The target is a DUF5666 domain-containing protein from Inquilinus, and the binder is an antibody Fv made of a VH and a VL chain.

Target sequence: MAQAPVVVAQAPATTVYVPARPMLTEKSGLIDFVLTDGSGRPEGAILRDKTLIRFSPSLAAAMDPDRSRLAPGRPLVVRGTVTGGRKSPALEAVEMGTDIYSMVTLGY

Starting design, each chain numbered sequentially: VH: QVQLVQSGAEVKKPGESLKISCKGSGYDFTRDPIGWVRQKPGKGLEWVGIIYPVDSDTRYSPSFQGLVTFSADKSSSTAYLQWSSLQASDTAIYYCARTMAFDGHLVMYVWGQGTTVTVSS VL: QSVLTQPPSASGTPGQRVTISCSGGSSNIGSNNVNWYQQLPATAPKLLIYNNAFRPSGVSDRFSGSKSGTSASLAISGLQSVDEADYFCAASGDNGEEVLFGGGTKLTVL

In silico complex, binder last:
């Protein structure tokens, strides 16, 4: 199957492509297990419903500076973008916390 | 700390127009959609609809379609609910709320204090 | 004519456990999460429970939520006079950007 890039037709001078609203998704659940990088820093979590949450180590450190909140059985609330290409979509976190009122972000 | 402050109480007559406001502070106003909820005297909560301040996209409950208009002003961090012609049955408290959508399921997690609208002849 | 059905009232004495039910159908509670809102007298509603069972910070662990099939339940243990309020369940409907509310339950602490 040919894979074509997104083709912006040569628009008439008065036509402007307006981007769709950003697709931010919110998810909450109990952590099943935490994913770490090669140096042991948290970089993701699997929730008990099998949702994969990815986040930067910097965001994890901002959310959980004392290393007590990212752990199995603990709640996680996330706002992020759905990563494409999977039957069970993963979220790339922009914002996360232990509950809906205590979410942190490093920016968009 | 109050994140949504709504405009003061209104007393109107049938047929008059009205625009009430919901001002956000202490957060990026364009981050969350603003939901609107009506509560008639002595009654429960009713969904009016939602506005996305980032692009002013709106969705109205079928019961309110064509009866009210939402708008938002990003520069003043304010959402608005407007009637072109009030009816006595519009007498109610109107709440705005910051909303999250967990897998499309709306949660209103920060509420304004409400604006009481009284419409009597 | 709420799509979600709650008992109009409930009561208990201090220290008791009270349960408030919320019944719906397959297209709302059966497919979607349930939230609970508390409305103290003459105040705005407040989020009490979200996504069936999650308590936001600031909500006492005396409150718990659950969902089974097309029904949800809010339980209040160790009942206190400050719990006297209206309680509303809510769930999204078919179109996802619509909120369906229960009719509300007025809880009286005797």
């Amino acid at each position: 199957m040919a894979q074509a890039p997104v083709v912006v037709a040569q628009a008439p001078a008065t036509t402007v492509y307006v981007p769709a609203r950003p697709m931010l998704t919110e998810k909450s659940g109990l952590i099943d297990f935490v994913l770490t990088d090669g140096s042991g820093r948290p970089e993701g979590a699997i929730l008990r419903d099998k949702t994969l949450i990815r986040f930067s180590p910097s965001l994890a450190a901002a959310m959980d500076p004392d290393r007590s909140r990212l752990a199995p059985g603990r709640p996680l609330v996330v706002r992020g973008t759905v990563t494409g290409g999977r039957k069970s979509p993963a979220l790339e976190a922009v914002e996360m916390g232990t509950d809906i009122y205590s979410m942190v972000t490093l920016g968009y | 700390q109050v994140q949504l402050v709504q405009s003061g109480a209104e007393v109107k007559k049938p047929g008059e127009s009205l625009k009430i406001s919901c001002k956000g502070s202490g957060y990026d106003f364009t981050r969350d959609p603003i939901g609107w909820v009506r509560q008639k005297p002595g009654k429960g909560l009713e969904w009016v609809g939602i506005i996305y301040p980032v692009d002013s996209d709106t969705r109205y409950s079928p019961s309110f379609q064509g009866l009210v208009t939402f708008s938002a002003d990003k520069s003043s961090s304010t959402a608005y609910l407007q009637w072109s012609s009030l009816q006595a049955s519009d007498t109610a408290i109107y709440y705005c709320a910051r909303t999250m959508a967990f897998d499309g399921h709306l949660v209103m997690y920060v509420w304004g204090q409400g604006t009481t609208v009284t419409v009597s002849s | 004519q709420s799509v979600l059905t709650q008992p109009p009232s409930a009561s208990g004495t201090p220290g008791q456990r009270v349960t408030i039910s919320c019944s719906g159908g397959s297209s709302n509670i059966g497919s979607n999460n349930v939230n609970w809102y508390q409305q103290l007298p003459a105040t705005a509603p407040k989020l009490l429970i979200y996504n069936n069972a999650f308590r936001p910070s600031g909500v006492s662990d005396r409150f718990s939520g659950s969902k089974s099939g097309t029904s949800a339940s809010l339980a209040i243990s160790g009942l206190q006079s400050v719990d006297e309020a209206d309680y509303f369940c809510a769930a999204s409907g078919d179109n996802g950007e619509e909120v369906l509310f229960g009719g509300g339950t007025k809880l009286t602490v005797l």

Every structure here, and every verdict on stronger or weaker binding, comes from a model's prediction of the complex and not from an experiment.

What happens if two residues of the starting VH gain charge at once, V54E + A101K? The first substitution puts an acid in CDR-H2, and the second puts a long basic chain where CDR-H3 has only a methyl group.

Result: the modelled interaction gets much weaker, and the starting design remains the best design so far. Val54 has no steady contact with the target, while the backbone of Ala101 hydrogen-bonds to the target's Glu26. With both substitutions, the model no longer settles on a placement it trusts. Lysine's bulk at 101 may be part of the trouble, but the pair was tried together and neither change can be blamed alone.

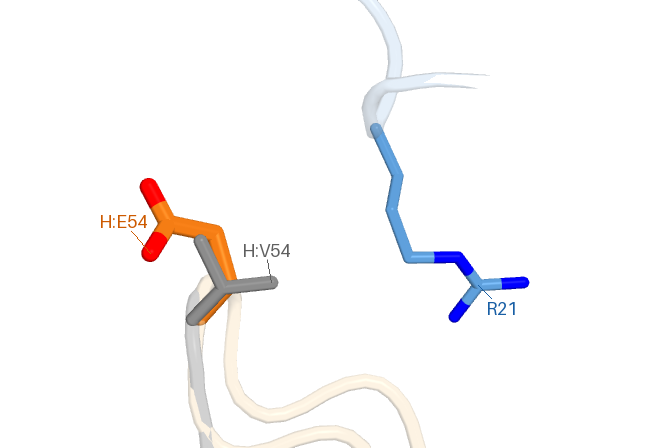
V54E in VH near the target's Arg21, with the old side chain gray, the new one orange and the target blue, the variant being laid onto the earlier design's pose. Only one of the repeated predictions is pictured each time, with dashes for its possible hydrogen bonds; the text counts only contacts that most of the models share.

Now trade two aromatic rings in VH for smaller side chains, Y52Q + F102I. Position 52 is in CDR-H2 and 102 is in CDR-H3. Does the interface miss the rings?

Result: the modelled interaction gets stronger, and this becomes the best design so far. Yet the contacts shrink. Tyr52 lies against the target's Arg21, and Gln52 has no steady contact. Phe102 touches the target's Glu26, Lys27, Ser28, Val77 and Ile100, whereas Ile102 keeps only Ser28 and Ile100. VL Asn51 also loses its hydrogen bond to Ser28. The listed contacts do not explain the gain, nor do they show which substitution brings it.

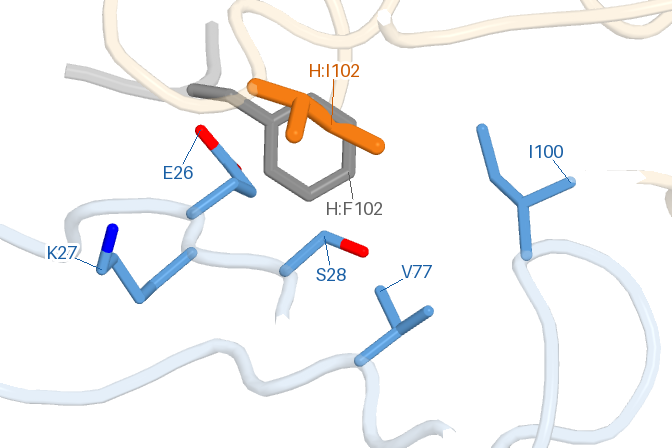
F102I in VH, with the target's Glu26, Lys27, Ser28, Val77 and Ile100.

Can a side chain of similar size stand in for an acid? D32Q, in CDR-H1 of VH, removes a negative charge and keeps the polarity.

Result: the modelled interaction gets weaker, so Asp32 stays. Asp32 forms a salt bridge with the target's Arg79, although it also sits close to Glu26, which carries the same charge. Gln32 makes only marginal contact with either. VH Arg31 gains a backbone hydrogen bond to Arg79 and VH Val110 now touches Tyr101, but VL Tyr50 loses its hydrogen bond to the backbone of Ile100. The likely reason is that neutral glutamine cannot replace the salt bridge.

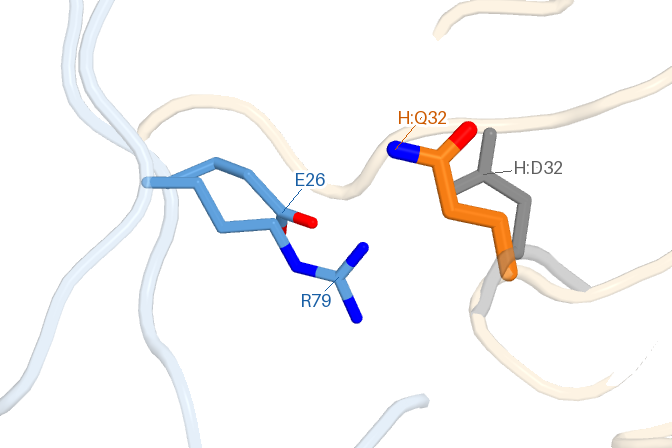
D32Q in VH, with the target's Glu26 and Arg79, the old binder being laid onto the new pose.

Next door, what does reversing a charge do? The design R31E + Y109L flips the charge in CDR-H1 of VH and removes an aromatic ring from its CDR-H3.

Result: the modelled interaction gets much weaker, and neither substitution is kept. Arg31 rests against the target's Arg79 and Tyr108, despite sharing Arg79's charge. Tyr109 lies against Ile100 and Tyr101, and its backbone hydrogen-bonds to Tyr101. The variant has no reliable placement. A glutamate might have been expected to suit Arg79, so that contact does not account for the loss; the missing ring at 109 may contribute, but the two effects cannot be separated.

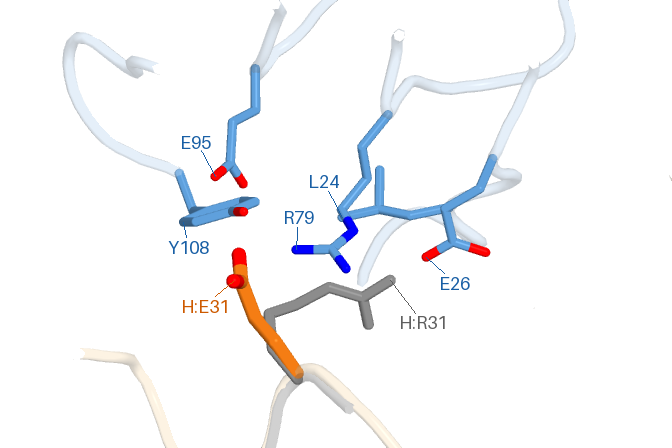
R31E in VH, with the target's Leu24, Glu26, Arg79, Glu95 and Tyr108, the variant being laid onto the earlier design's pose.

Would a larger, aromatic residue find more to hold in CDR-L2? P56Y tests this in VL.

Result: the modelled interaction gets much weaker, and Pro56 stays. Proline sits against the target's Tyr101; with tyrosine in its place, the model loses confidence in the whole arrangement. One plausible reason is that only proline has a rigid ring closed onto the backbone, which limits how this loop can bend.

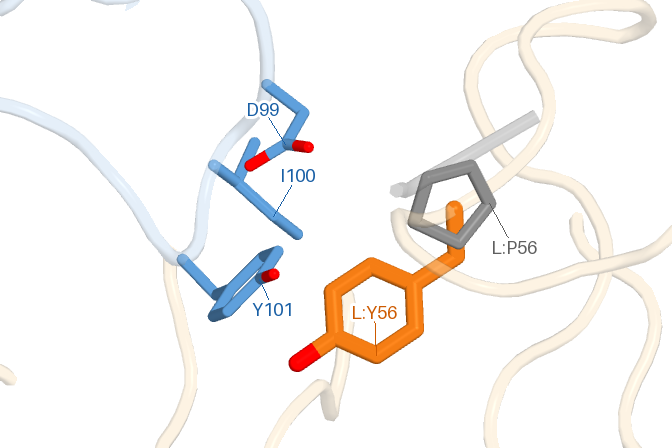
P56Y in VL, with the target's Asp99, Ile100 and Tyr101.

Consider three substitutions together: I102Y in VH + Y50L + P56I in VL. One adds an aromatic ring to CDR-H3, one removes a ring from the framework beside CDR-L2, and one puts a branched chain in CDR-L2. What is the net effect?

Result: the modelled interaction gets much weaker, and the best design so far is unchanged. Before the change, Ile102 touches the target's Ser28 and Ile100, Tyr50 both touches Ile100 and hydrogen-bonds to its backbone, and Pro56 meets Tyr101. Afterward none of the three has a dependable position. Leucine cannot form the hydrogen bond that Tyr50 makes, but how much that matters among three changes is unknown.

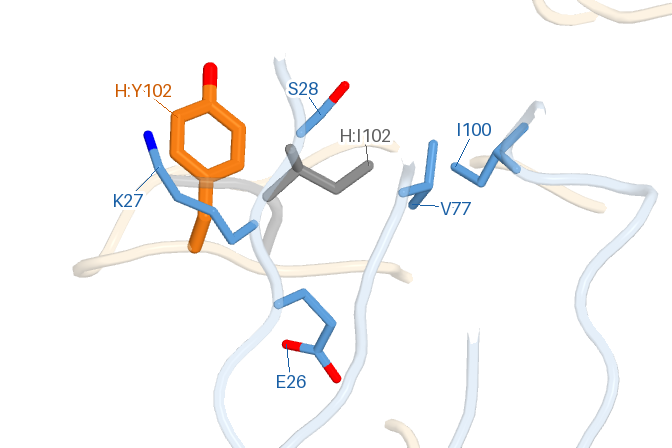
I102Y in VH, with the target's Glu26, Lys27, Ser28, Val77 and Ile100, the variant being laid onto the earlier design's pose.

How much side chain will position 101 take? A101Y in CDR-H3 of VH replaces a methyl group with a large aromatic one, this time on its own.

Result: the modelled interaction gets weaker, and Ala101 stays. Alanine grazes the target's Glu26, and tyrosine does no more than that. The only other listed change is that VH Arg31 no longer sits near the like-charged Arg79, which should hardly hurt. The contacts therefore leave the loss unexplained, though tyrosine's size is a reasonable suspect.

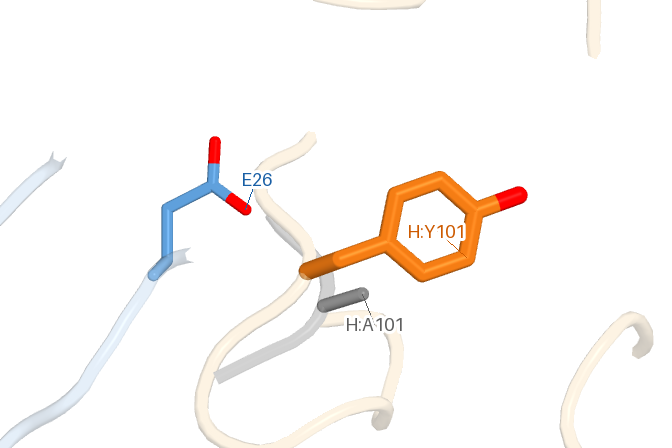
A101Y in VH, with the target's Glu26.

And if a long, charged side chain is simply deleted? R55G does this in CDR-L2 of VL.

Result: the modelled interaction holds level, and the substitution is not carried forward. Neither Arg55 nor Gly55 has a steady contact with the target, although the predicted pose shifts somewhat. The natural inference is that a side chain touching nothing has little to lose.

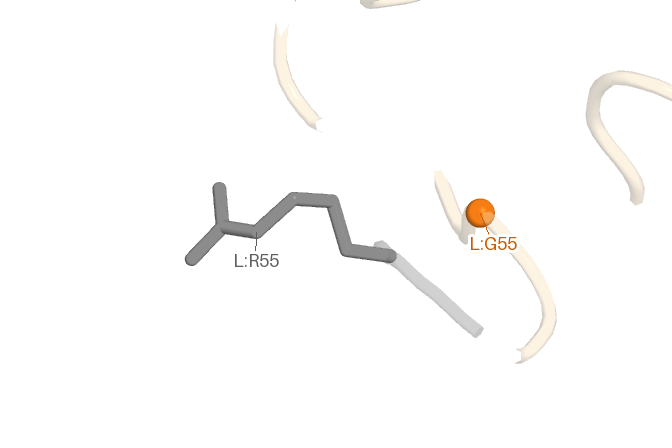
R55G in VL, where no target residue is close enough to be drawn.

Another set of three: H105F in VH + N51K + F54M in VL. CDR-H3 gains a ring, while CDR-L2 gains a positive charge and exchanges a ring for a flexible chain. Which way does the balance tip?

Result: the modelled interaction gets stronger, and all three substitutions enter the best design so far. Asn51 only brushes the target's Ser28; Lys51 hydrogen-bonds to the backbone of Ser28 and forms a salt bridge with Asp49. Met54 keeps Phe54's contacts with Gly29 and Pro75 but loses Leu30. Position 105 has no steady contact before or after. Elsewhere, VH Ile102 trades Ile100 for Glu26, VH Val110 gains Tyr101, VH Val107 loses Ile100, and VL Tyr50 loses its hydrogen bond to Ile100. Lysine's charge, opposite to that of Asp49, may well help, but no trial isolates it.

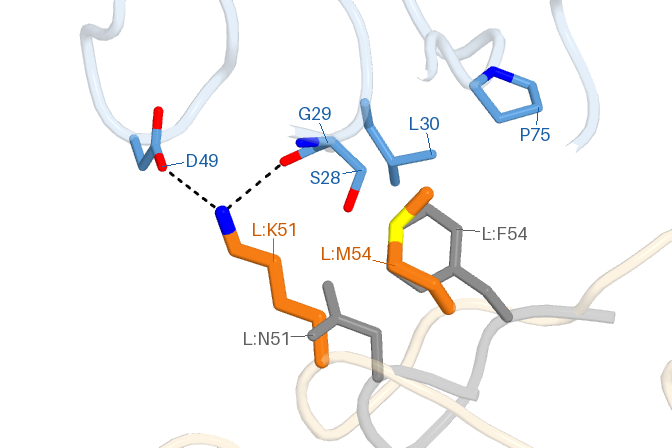
N51K and F54M in VL, with the target's Ser28, Gly29, Leu30, Asp49 and Pro75.

Back to CDR-L2 of VL: does position 56 accept an acid, as in P56E?

Result: the modelled interaction gets much weaker, and Pro56 stays again. Its contact with the target's Tyr101 gives way to a variant that the model cannot place with confidence. Glutamate, like tyrosine, lacks proline's rigid ring, so the same inference still fits.

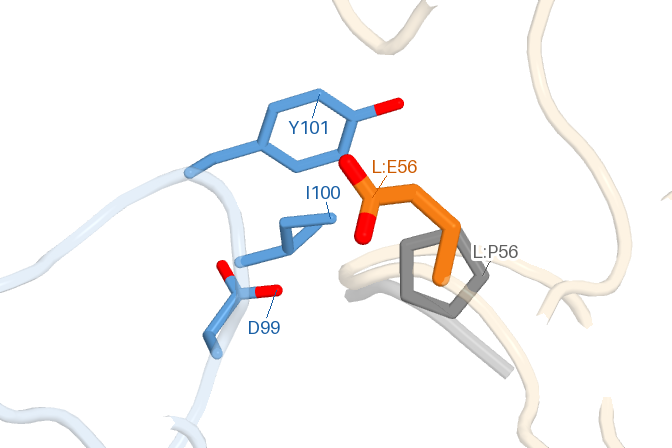
P56E in VL, with the target's Asp99, Ile100 and Tyr101, the variant being laid onto the earlier design's pose.

Suppose CDR-H1 loses a charge while CDR-H3 regains its original ring: R31L + I102F, both in VH. Do larger contacts at 102 pay for the missing charge?

Result: the modelled interaction gets much weaker, and neither substitution is kept. Phe102 does broaden its reach, from the target's Glu26 and Ser28 to those two plus Lys27, Val77 and Ile100. But Arg31, which has a salt bridge with Glu95 and contacts Arg79 and Tyr108, becomes a leucine touching only Arg79. VH Asp28 gains a salt bridge with Arg21, while VH Asp103 loses its backbone pairing with Glu26, VL Lys51 its salt bridge with Asp49, and VL Met54 its contact with Gly29. Uncharged leucine cannot pair with Glu95, which may be part of the cost.

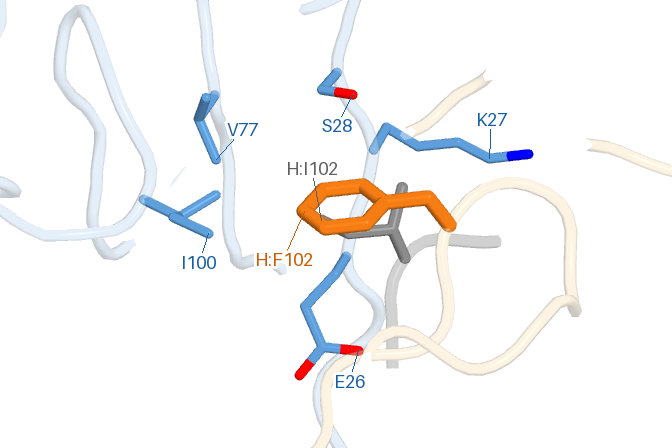
I102F in VH, with the target's Glu26, Lys27, Ser28, Val77 and Ile100.

What about one nonpolar side chain for another? V110M lengthens a residue near the end of CDR-H3 in VH.

Result: the modelled interaction stays about the same, and Val110 is retained. Valine rests against the target's Tyr101, and methionine scarcely reaches it. The pose shifts, and VH Asp28 gains a salt bridge with Arg21, which may offset the thinner contact.

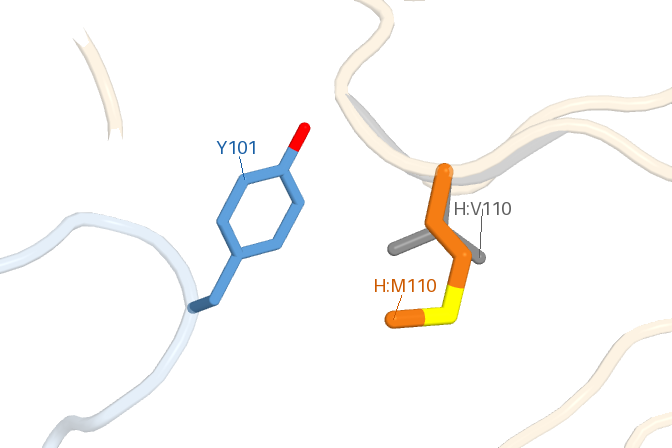
V110M in VH, with the target's Tyr101, the old binder being laid onto the new pose.

Can a long nonpolar chain in CDR-H3 be exchanged for an equally long one with a positive tip? That is M100K in VH.

Result: the modelled interaction gets stronger, and Lys100 joins the best design so far. Met100 lies against the target's Glu26, Ile100 and Met103. Lys100 keeps all three and adds a salt bridge with Glu26, though it also sits near the like-charged Arg79. As the pose shifts, VH Arg31 gains a backbone hydrogen bond to Arg79 and VH Gln52 touches Met23, while VH Ile102 loses Ser28. The substitution stands alone, so the gain is its own, and the new opposite-charge pairing is the likeliest reason.

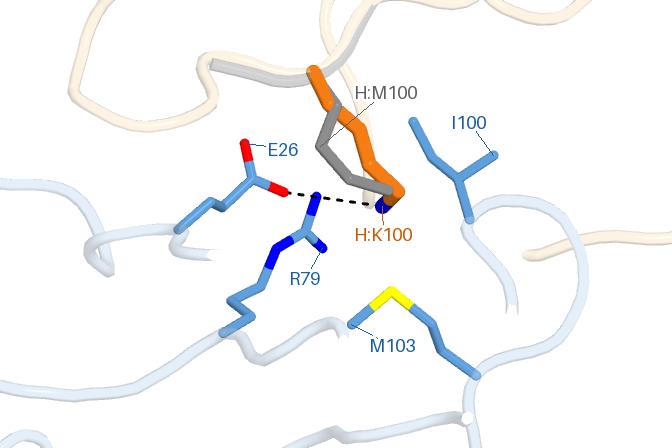
M100K in VH, with the target's Glu26, Arg79, Ile100 and Met103, the old binder being laid onto the new pose.

Would small polar side chains help around this center? Take A101T in VH + N28S + Y50L in VL, which touch CDR-H3, CDR-L1 and the framework beside CDR-L2; the last swaps an aromatic ring for a nonpolar chain.

Result: the modelled interaction gets much weaker, and nothing is carried forward. Thr101 keeps the backbone hydrogen bond to the target's Glu26 and even adds one from its side chain. Asn28's faint touch on Ala13 disappears, and Tyr50's firm contact with Ile100 becomes slight as leucine. VL Met54 gains Ser28, but VH Gln52 loses Met23. Losing the ring at 50 may matter, although the trial cannot single it out.

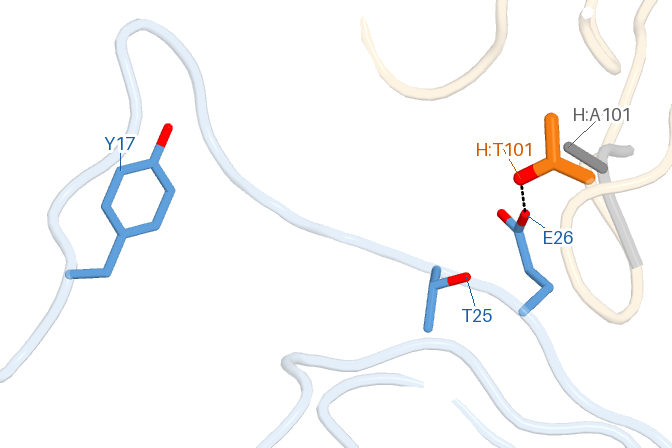
A101T in VH, with the target's Tyr17, Thr25 and Glu26.

Finally, a reshaped nonpolar chain, a smaller ring and a deleted side chain: I102L in VH + Y50H + E98G in VL, located in CDR-H3, the framework and CDR-L3. Can the interface absorb all three?

Result: the modelled interaction gets much weaker, and the best design so far stands. Leu102 actually improves on Ile102's light touches, settling against the target's Glu26 and Ile100. His50, however, gives up Tyr50's contact with Ile100 for a faint one with Ser28, and Gly98 loses Glu98's contacts with Thr15 and Tyr17. VH Gln52 also leaves Met23. VH Asp103 touches Lys27 but nears the like-charged Asp49, and VL Met54 gains Ser28. Glycine has no side chain to hold what Glu98 held, a probable but unisolated cost.

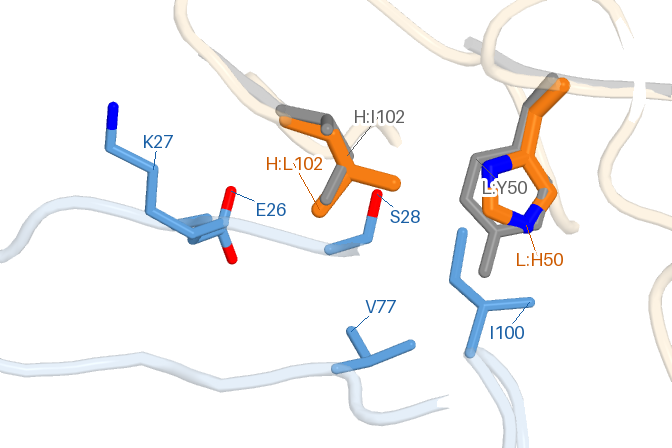
I102L in VH and Y50H in VL, with the target's Glu26, Lys27, Ser28, Val77 and Ile100.

The best design overall is therefore the one that took in M100K. It carries Y52Q + M100K + F102I + H105F in VH and N51K + F54M in VL, and its modelled interaction is far stronger than that of the starting design.

Final design: VH: QVQLVQSGAEVKKPGESLKISCKGSGYDFTRDPIGWVRQKPGKGLEWVGIIQPVDSDTRYSPSFQGLVTFSADKSSSTAYLQWSSLQASDTAIYYCARTKAIDGFLVMYVWGQGTTVTVSS VL: QSVLTQPPSASGTPGQRVTISCSGGSSNIGSNNVNWYQQLPATAPKLLIYKNAMRPSGVSDRFSGSKSGTSASLAISGLQSVDEADYFCAASGDNGEEVLFGGGTKLTVL

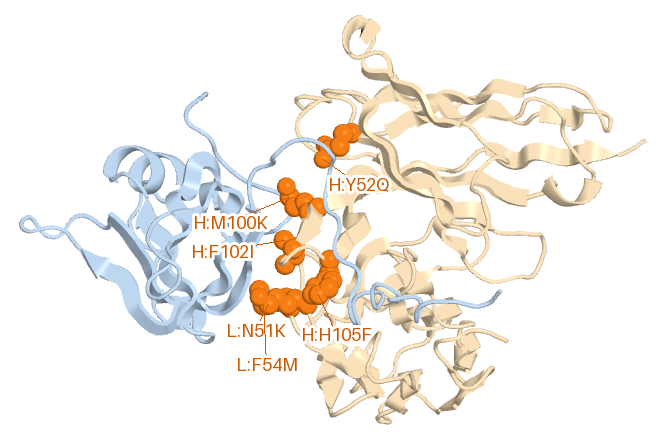
The whole final complex, with the target pale blue, the binder pale orange and the side chains that differ from the start shown as orange spheres.

So what does this target want from a binder? The predictions favor charges matched to its own. In VH, that means an acid at 32 for Arg79, since neutral glutamine alone weakens the model, and a lysine at 100 for Glu26, the clearest single gain. Arg31 pairs with Glu95, and both replacements failed, though always with a partner substitution. Asp103 pairs with Lys27 but was never varied. In VL, Lys51 suits Asp49 and Ser28, with its share of the credit unsettled.

Around Ile100 and Tyr101, the predictions favor keeping the aromatic residues VH Tyr109 and VL Tyr50; their replacements appear only in failed combinations. VL Pro56 should stay proline: tyrosine and glutamate each failed alone, and isoleucine failed in company. VH position 101 is best kept small, since tyrosine alone weakens the model and lysine and threonine appear only in losing sets. Isoleucine at VH 102 belongs to the best design, but no trial isolates its value. VL Glu98 is worth keeping for Thr15 and Tyr17, with the same caution.

VL 55 and VH 110 look tolerant, each having taken a substitution with little change. Above all, avoid judging by contact count: broader contacts at VH 102 twice accompanied a weaker prediction, and fewer once accompanied a stronger one.